# Mutations in a minibinder against a DUF2293 domain-containing protein

The target is a DUF2293 domain-containing protein from Methylosinus.

Target sequence: MADSTNLRSTDRSRFKIPQVLKHMRLHHPNCPSKHRGAIVARVAGRAWIEANIGKAVGITMDCYVRHTLTEYEGLLASGMNRDVARKMVKSKVDETIASWAPAPAS

Starting binder: DDDDASSPEIRQLFEDAMSFARDQYAAAGDDRRAARRAFVDAVRATDGLANAASSPADRRYIRRRGQRFEESFGSFFEEFRSMSDEQRDDLIDP

Backbone model:
């Protein structure tokens, strides 16, 4: 049973690759293409329970940025507590994702 | 032939994701945990895209290219294949 947002490969909500790409380009246009590729793969590659595409992308981007674009993994490897490490990198994660939003005219 | 039938957008998306994993792997140097993470990221991207692909040509492209890339990681590839789903999830979001 999916009571903690446990995701199963079922007939629930799935998002097709073109859908996810369109969402990313509309809302996160400044995401570098290499990161967009990985994020799209993770969103489209799983089933989602009670999540629209915006929520699925948002959850996935947050996790992706934390693990790949911050010091989070290095902090864990040095022995830091997981909750502490998450807090230490939180602003960097948020800033990174915000930088991908549409920018005003140059 | 199969490459010609696959979508250019899907091919570019897959290649972008693998390029980043390759860069992570190279940047890891002697850091085996970072190298392992680069491998795991590549496997997840390949599997996710293959599961999500709607055309047979796209799926075959992703699986063929992904398999060759994953095999290039050698012992990481063998180690990962022996892991349970829980072990894999712990590596990604511990």
């Amino acid at each position: 049973m999916a009571d903690s947002t446990n995701l199963r490969s079922t007939d629930r909500s799935r998002f097709k690759i073109p859908q996810v790409l369109k969402h990313m380009r509309l809302h996160h246009p400044n995401c570098p293409s290499k990161h967009r590729g990985a994020i799209v793969a993770r969103v489209a590659g799983r089933a989602w329970i009670e999540a629209n595409i915006g929520k699925a992308v948002g959850i996935t981007m947050d996790c992706y940025v934390r693990h790949t674009l911050t010091e989070y993994e290095g902090l864990l490897a040095s022995g830091m507590n997981r909750d502490v490490a998450r807090k230490m990198v939180k602003s960097k994660v948020d800033e990174t994702i915000a930088s991908w939003a549409p920018a005003p005219a140059s | 032939d199969d490459d010609d039938a696959s979508s250019p957008e899907i091919r570019q998306l897959f290649e972008d994701a693998m390029s980043f994993a390759r860069d992570q792997y190279a940047a890891a140097g002697d850091d085996r945990r970072a190298a392992r993470r680069a491998f795991v990221d590549a496997v997840r991207a390949t599997d996710g895209l293959a599961n999500a692909a709607s055309s047979p040509a796209d799926r075959r492209y992703i699986r063929r290219r992904g398999q060759r890339f994953e095999e290039s990681f050698g012992s990481f590839f063998e180690e990962f294949r022996s892991m349970s789903d829980e072990q894999r999830d712990d590596l990604i979001d511990p």

All structures and binding outcomes here are computed from models of the complex, and none is measured.

## Step 1: Glu9Leu

Glu9, in the binder's first helix, rests against target Leu21. Set against the starting design, Glu9Leu is predicted to be a far weaker binder. The variant has no reliable pose, so contacts cannot explain why a plausible pairing of leucines fares poorly in this background. Glu9 stays.

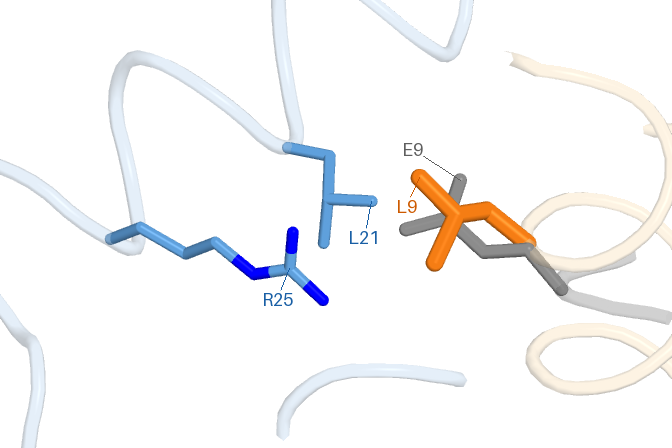
Glu9Leu near target Leu21 and Arg25, with the old side chain gray, the new one orange and target residues blue. Here and below, any dashes link polar atoms that lie close in one sampled model; the text follows the consensus of the predictions, so the two can differ.

## Step 2: Gln12Glu

Gln12, also in the first helix, has no consistent contact with the target. The predicted call on Gln12Glu is that it sharply reduces binding. The binder's placement becomes uncertain, with no lost Gln12 contact to account for it, and the mutation is dropped.

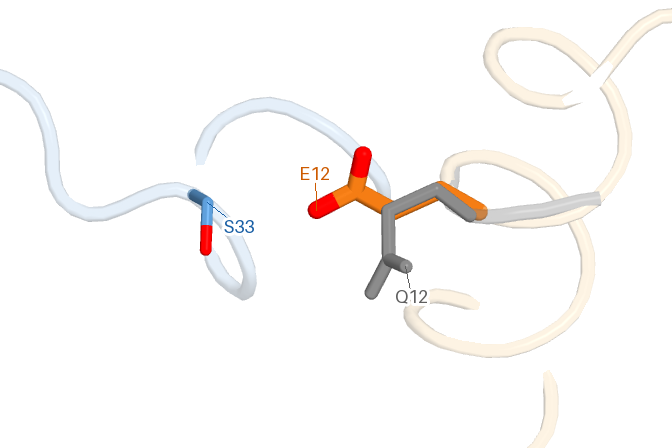
Gln12Glu, shown with target Ser33.

## Step 3: Leu13Gln

Leu13 reaches from the first helix to target Ile17, Leu21 and Val40. If we introduce Leu13Gln, we expect much looser binding. No dependable complex emerges, probably because a polar amide sheds water poorly against a hydrocarbon patch that offers no side-chain hydrogen bonds. Leu13 stays.

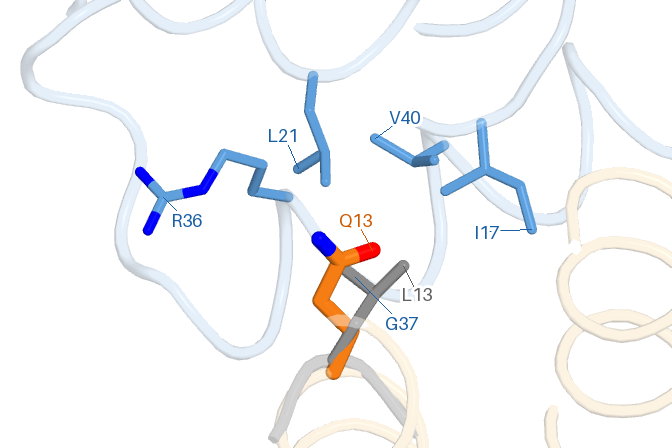
Leu13Gln, overlaid on the earlier pose, with target Ile17, Leu21 and Val40.

## Step 4: Asp41Asn

Asp41, in the binder's second helix, forms a salt bridge with target Arg42. Calculations indicate that Asp41Asn favors complex formation. The similarly sized but neutral asparagine only grazes target Arg42 and Thr68, so contacts alone do not explain the gain. Perhaps partly burying the aspartate costs more than its salt bridge returns. This becomes the best design so far.

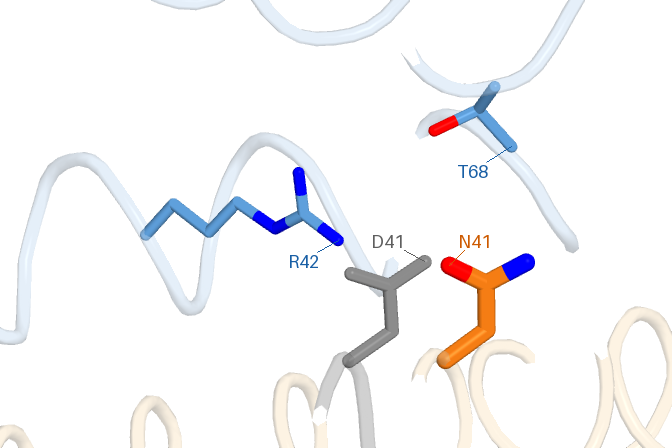
Asp41Asn beside target Arg42 and Thr68.

## Step 5: Met18Phe + Arg44Glu

First-helix Met18 has no regular target partner, while second-helix Arg44 lies against target Arg42 despite their shared positive charge. In the Met18Phe + Arg44Glu variant, the predicted interaction is greatly weakened. Reversing the charge looks attractive on paper, but the pose is unresolved and either mutation could be responsible. Neither is kept.

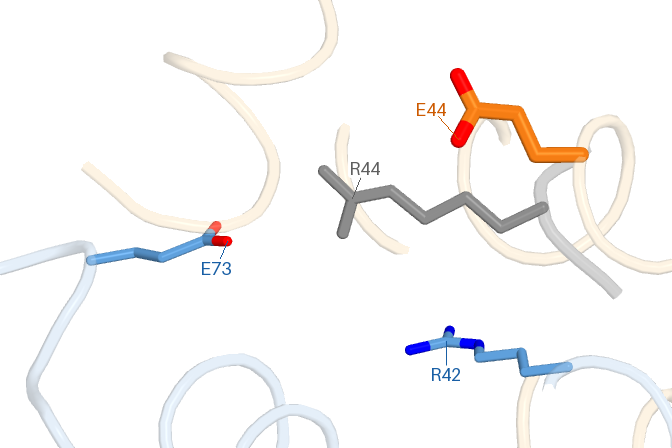
Arg44Glu, overlaid on the earlier pose, with target Arg42 and Glu73.

## Step 6: Ala52Leu

Ala52, in the second helix, sits against target Ile17 and Ala44. Compared with the best design so far, Ala52Leu is modelled as a far weaker binder. It finds no convincing pose, which suggests that this spot has room for a methyl group but not for leucine, however compatible the chemistry. Ala52 stays.

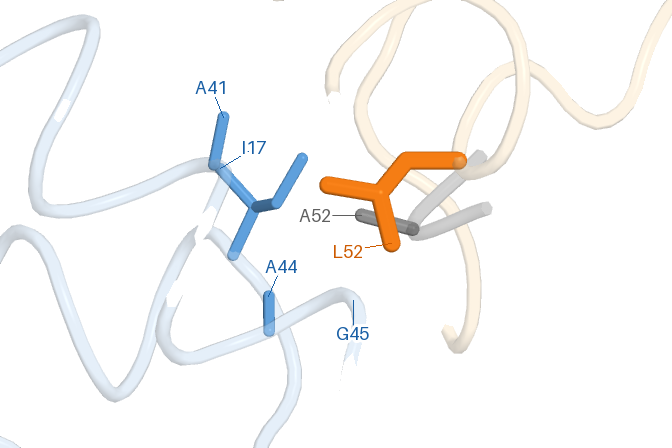
Ala52Leu among target Ile17, Ala41, Ala44 and Gly45.

## Step 7: Asp16Leu + Asn41Tyr

First-helix Asp16 contacts target Ser33, and binder Asn41 brushes target Arg42 and Thr68. The prediction for Asp16Leu + Asn41Tyr is greatly reduced binding. The new contacts cannot be assigned. Leucine may suit the polar serine poorly, or tyrosine may be too bulky, but the effects are not separated. Both are dropped.

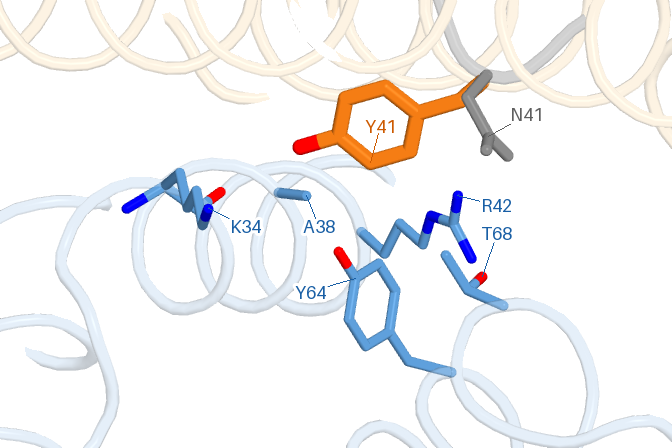
Asn41Tyr, overlaid on the earlier pose, with target Arg42, Tyr64 and Thr68.

## Step 8: Ser54Glu + Phe73Met

Neither Ser54, in a binder loop, nor Phe73, in the third helix, consistently touches the target. With Ser54Glu + Phe73Met, we expect tighter binding. Glu54 lies against target Lys16 and forms a salt bridge with it, while Met73 gains no partner. Elsewhere, binder Ile10 now meets target Ile17, and binder Arg37 pairs with target Glu73. The Lys16 bridge is a plausible cause, although neither mutation is tested alone. Both are carried forward.

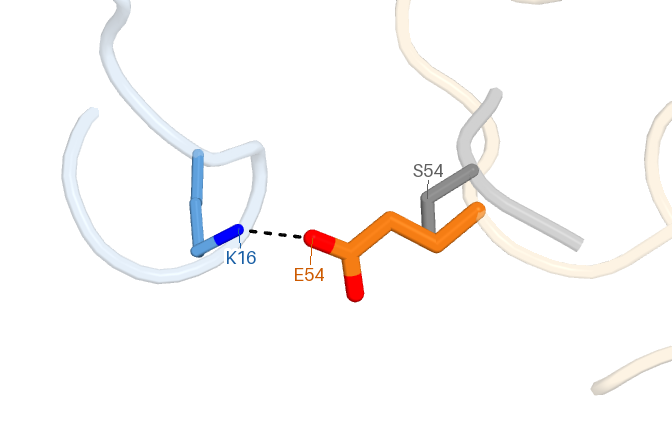
Ser54Glu beside target Lys16.

## Step 9: Ala17Asn

Ala17, in the first helix, nestles against target Gly37 and Ala38. Calculations indicate that Ala17Asn strongly disfavors complex formation. No trustworthy pose remains. These small target residues probably let the helices approach too closely to accommodate a larger, polar side chain. Ala17 stays.

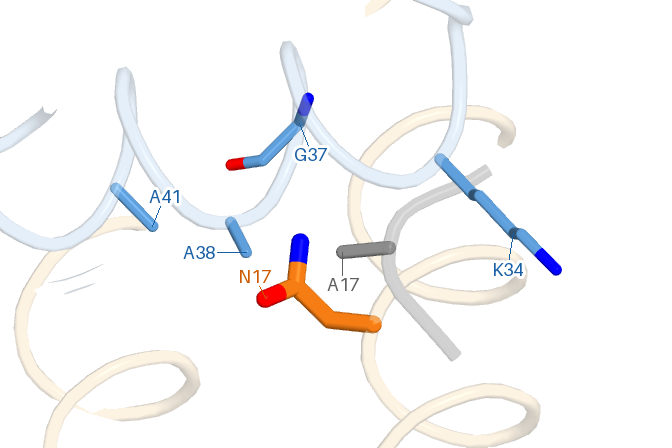
Ala17Asn with target Lys34, Gly37, Ala38 and Ala41.

## Step 10: Ala17Arg + Ala50Val

Binder Ala17 again starts against target Gly37 and Ala38, while second-helix Ala50 has no lasting target contact. In the Ala17Arg + Ala50Val variant, the modelled interaction is much weaker. The docking is again uncertain. Crowding at position 17 would fit both asparagine and arginine, though Val50 may contribute. Neither mutation is kept.

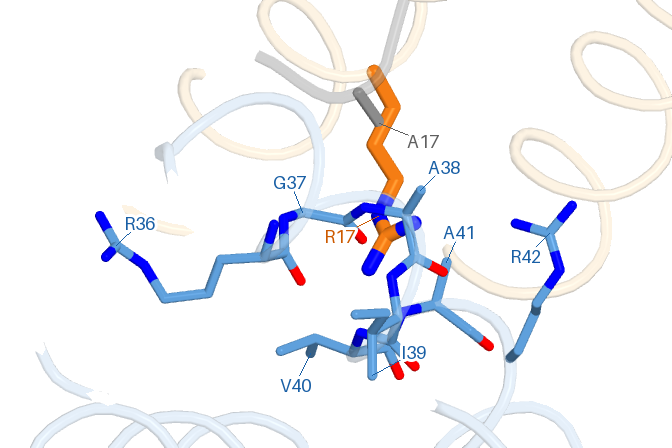
Ala17Arg, overlaid on the earlier pose, with target residues Arg36 through Arg42.

## Step 11: Glu9Leu

In the best design so far, Glu9 only skims target Leu21. Set against that design, Glu9Leu is predicted to be a stronger binder. Leu9 settles onto Leu21, although binder Ile10 loses target Ile17 and binder Leu13 loses target Gly37. The mutation is kept.

This reverses the result of step 1. The hydrophobic pairing may pay off only once the mutations adopted since then have steadied the complex.

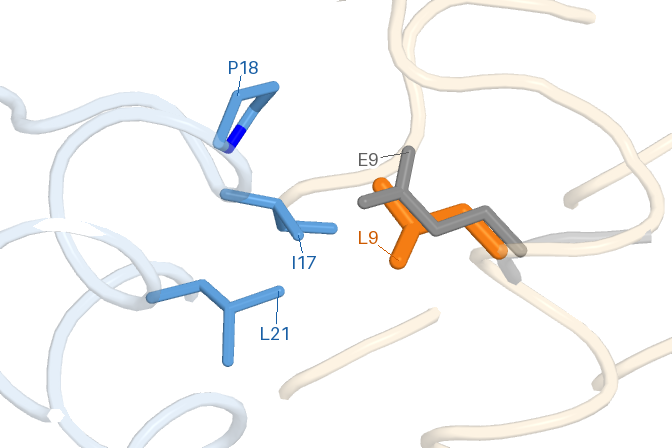
Glu9Leu with target Ile17, Pro18 and Leu21.

## Step 12: Glu70Arg

Glu70, in the third helix, makes no persistent target contact. The predicted call on Glu70Arg is that it severely reduces binding. Arg70 has no target partner either, while binder Leu13 and Phe20 pick up target Ile17 and Leu69, respectively. These contacts do not explain the loss, though the charge reversal may disturb the binder itself. Glu70 stays.

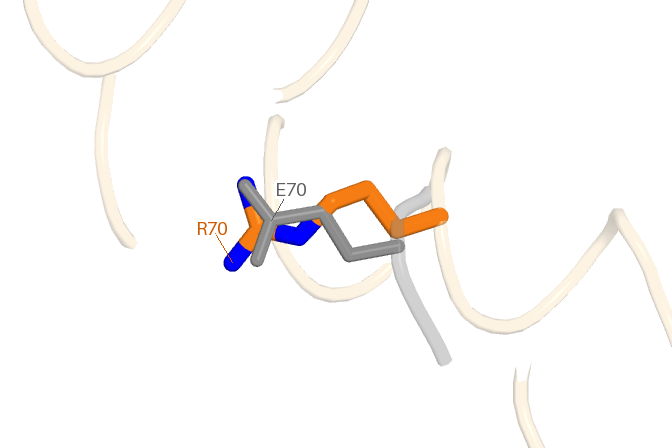
Glu70Arg, with no target residue near enough to draw.

## Step 13: Phe20Tyr + Pro94Leu

First-helix Phe20 lies against target Lys34, His35 and Thr68. Pro94, the binder's last residue, touches target His67 and makes a backbone hydrogen bond to target Arg82. If we introduce Phe20Tyr + Pro94Leu, we expect far looser binding.

Tyr20 keeps the same partners, but Leu94 loses those of proline, and the bridge from binder Arg37 to target Glu73 disappears. Release of the tail is a plausible cause, but a cost from tyrosine's hydroxyl cannot be excluded. Both are dropped.

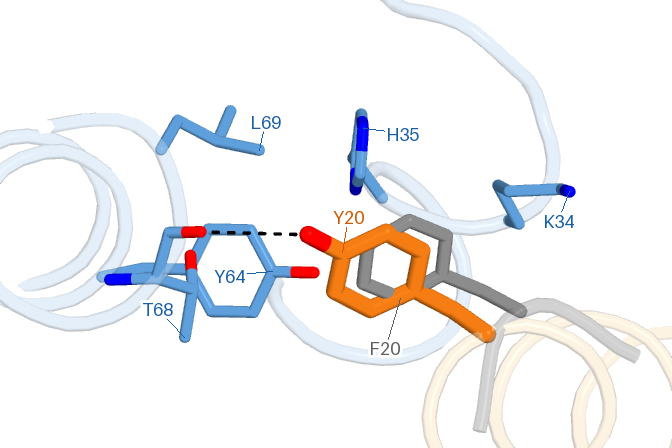
Phe20Tyr with target Lys34, His35, Tyr64, Thr68 and Leu69.

## Step 14: Asp47Lys

Asp47, in the second helix, has no stable target partner. Calculations indicate that Asp47Lys disfavors complex formation. Lys47 finds no partner either. Binder Phe20 gains target Leu69, but binder Arg37 loses its salt bridge to target Glu73, so the cost may come from an indirect shift in the interface. Asp47 stays.

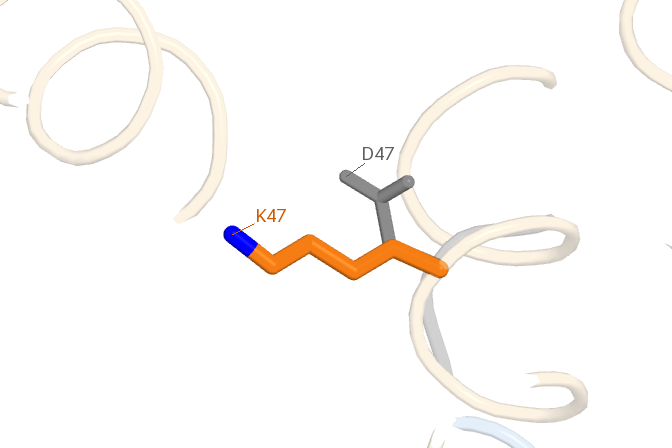
Asp47Lys, with no target residue within drawing range.

## Step 15: Gln12Glu

Binder Gln12 still lacks a consistent target contact. In the Gln12Glu variant, the predicted interaction is weakened, though less drastically than in step 2. Glu12 does not engage the target either, so contacts leave the result unexplained. The mutation is again dropped.

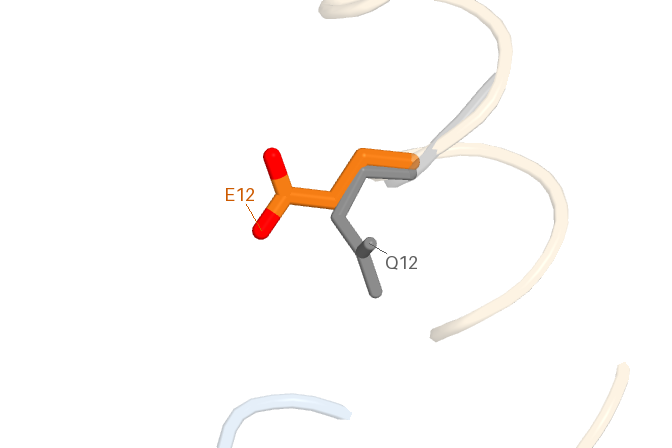
Gln12Glu, with no target residue close enough to show.

## Step 16: Pro8Ala

Pro8, early in the first helix, does not regularly touch the target. Against the best design so far, Pro8Ala is predicted to be a far weaker binder. Ala8 makes no lasting contact, so the interface offers no explanation. Proline's rigidity may help set the start of the helix. Pro8 stays.

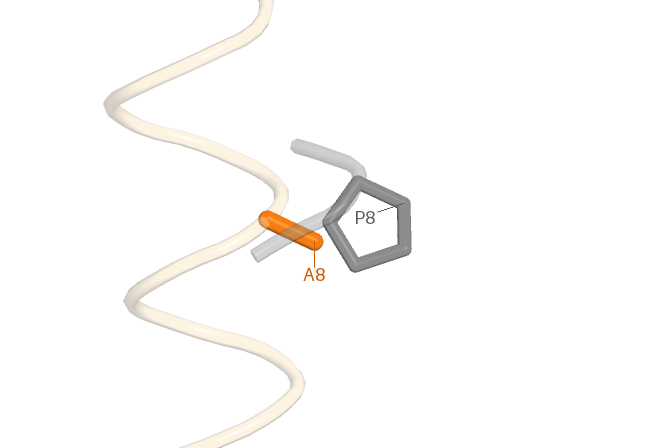
Pro8Ala, with no target residue near enough to appear.

## Glu9Leu + Asp41Asn + Ser54Glu + Phe73Met

The overall best design comes from step 11 and carries these four mutations. It is predicted to bind far better than the start, with a confidently modelled interface.

Final binder: DDDDASSPLIRQLFEDAMSFARDQYAAAGDDRRAARRAFVNAVRATDGLANAAESPADRRYIRRRGQRFEESMGSFFEEFRSMSDEQRDDLIDP

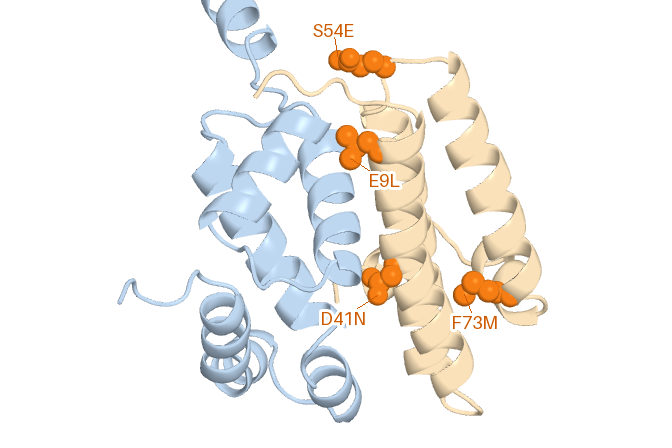
The whole final complex, with the target pale blue, the binder pale orange and side chains that differ from the start as orange spheres.

## What this target wants from a binder

Along the first helix, the predictions favor hydrophobic Leu9 and Leu13 on target Leu21, and a small residue at position 17 against target Gly37 and Ala38. They also favor keeping Ala52 small against target Ile17 and Ala44. The best design retains Asp16 on target Ser33 and aromatic Phe20 on target Lys34, His35 and Thr68, though neither is varied alone.

The favored polar arrangement has neutral Asn41, which hydrogen bonds to target Arg42 in the final model, acidic Glu54 at target Lys16, and basic Arg37 at target Glu73. Pro94 holds the tail at target His67 and Arg82. Binder Arg33, Arg44, Leu49 and Asn51 meet target Ala77, Arg42, Ala41 and Gly45, respectively, but their individual requirements remain untested.

The predictions argue against added bulk at binder positions 17 and 52 and a polar residue at 13. They also disfavor Pro8Ala, Gln12Glu, Asp47Lys and Glu70Arg, so a position without target contacts is not necessarily free to change. Because Glu9Leu is favored only in the later background, a chemically sensible mutation can deserve another look once the rest of the interface has changed.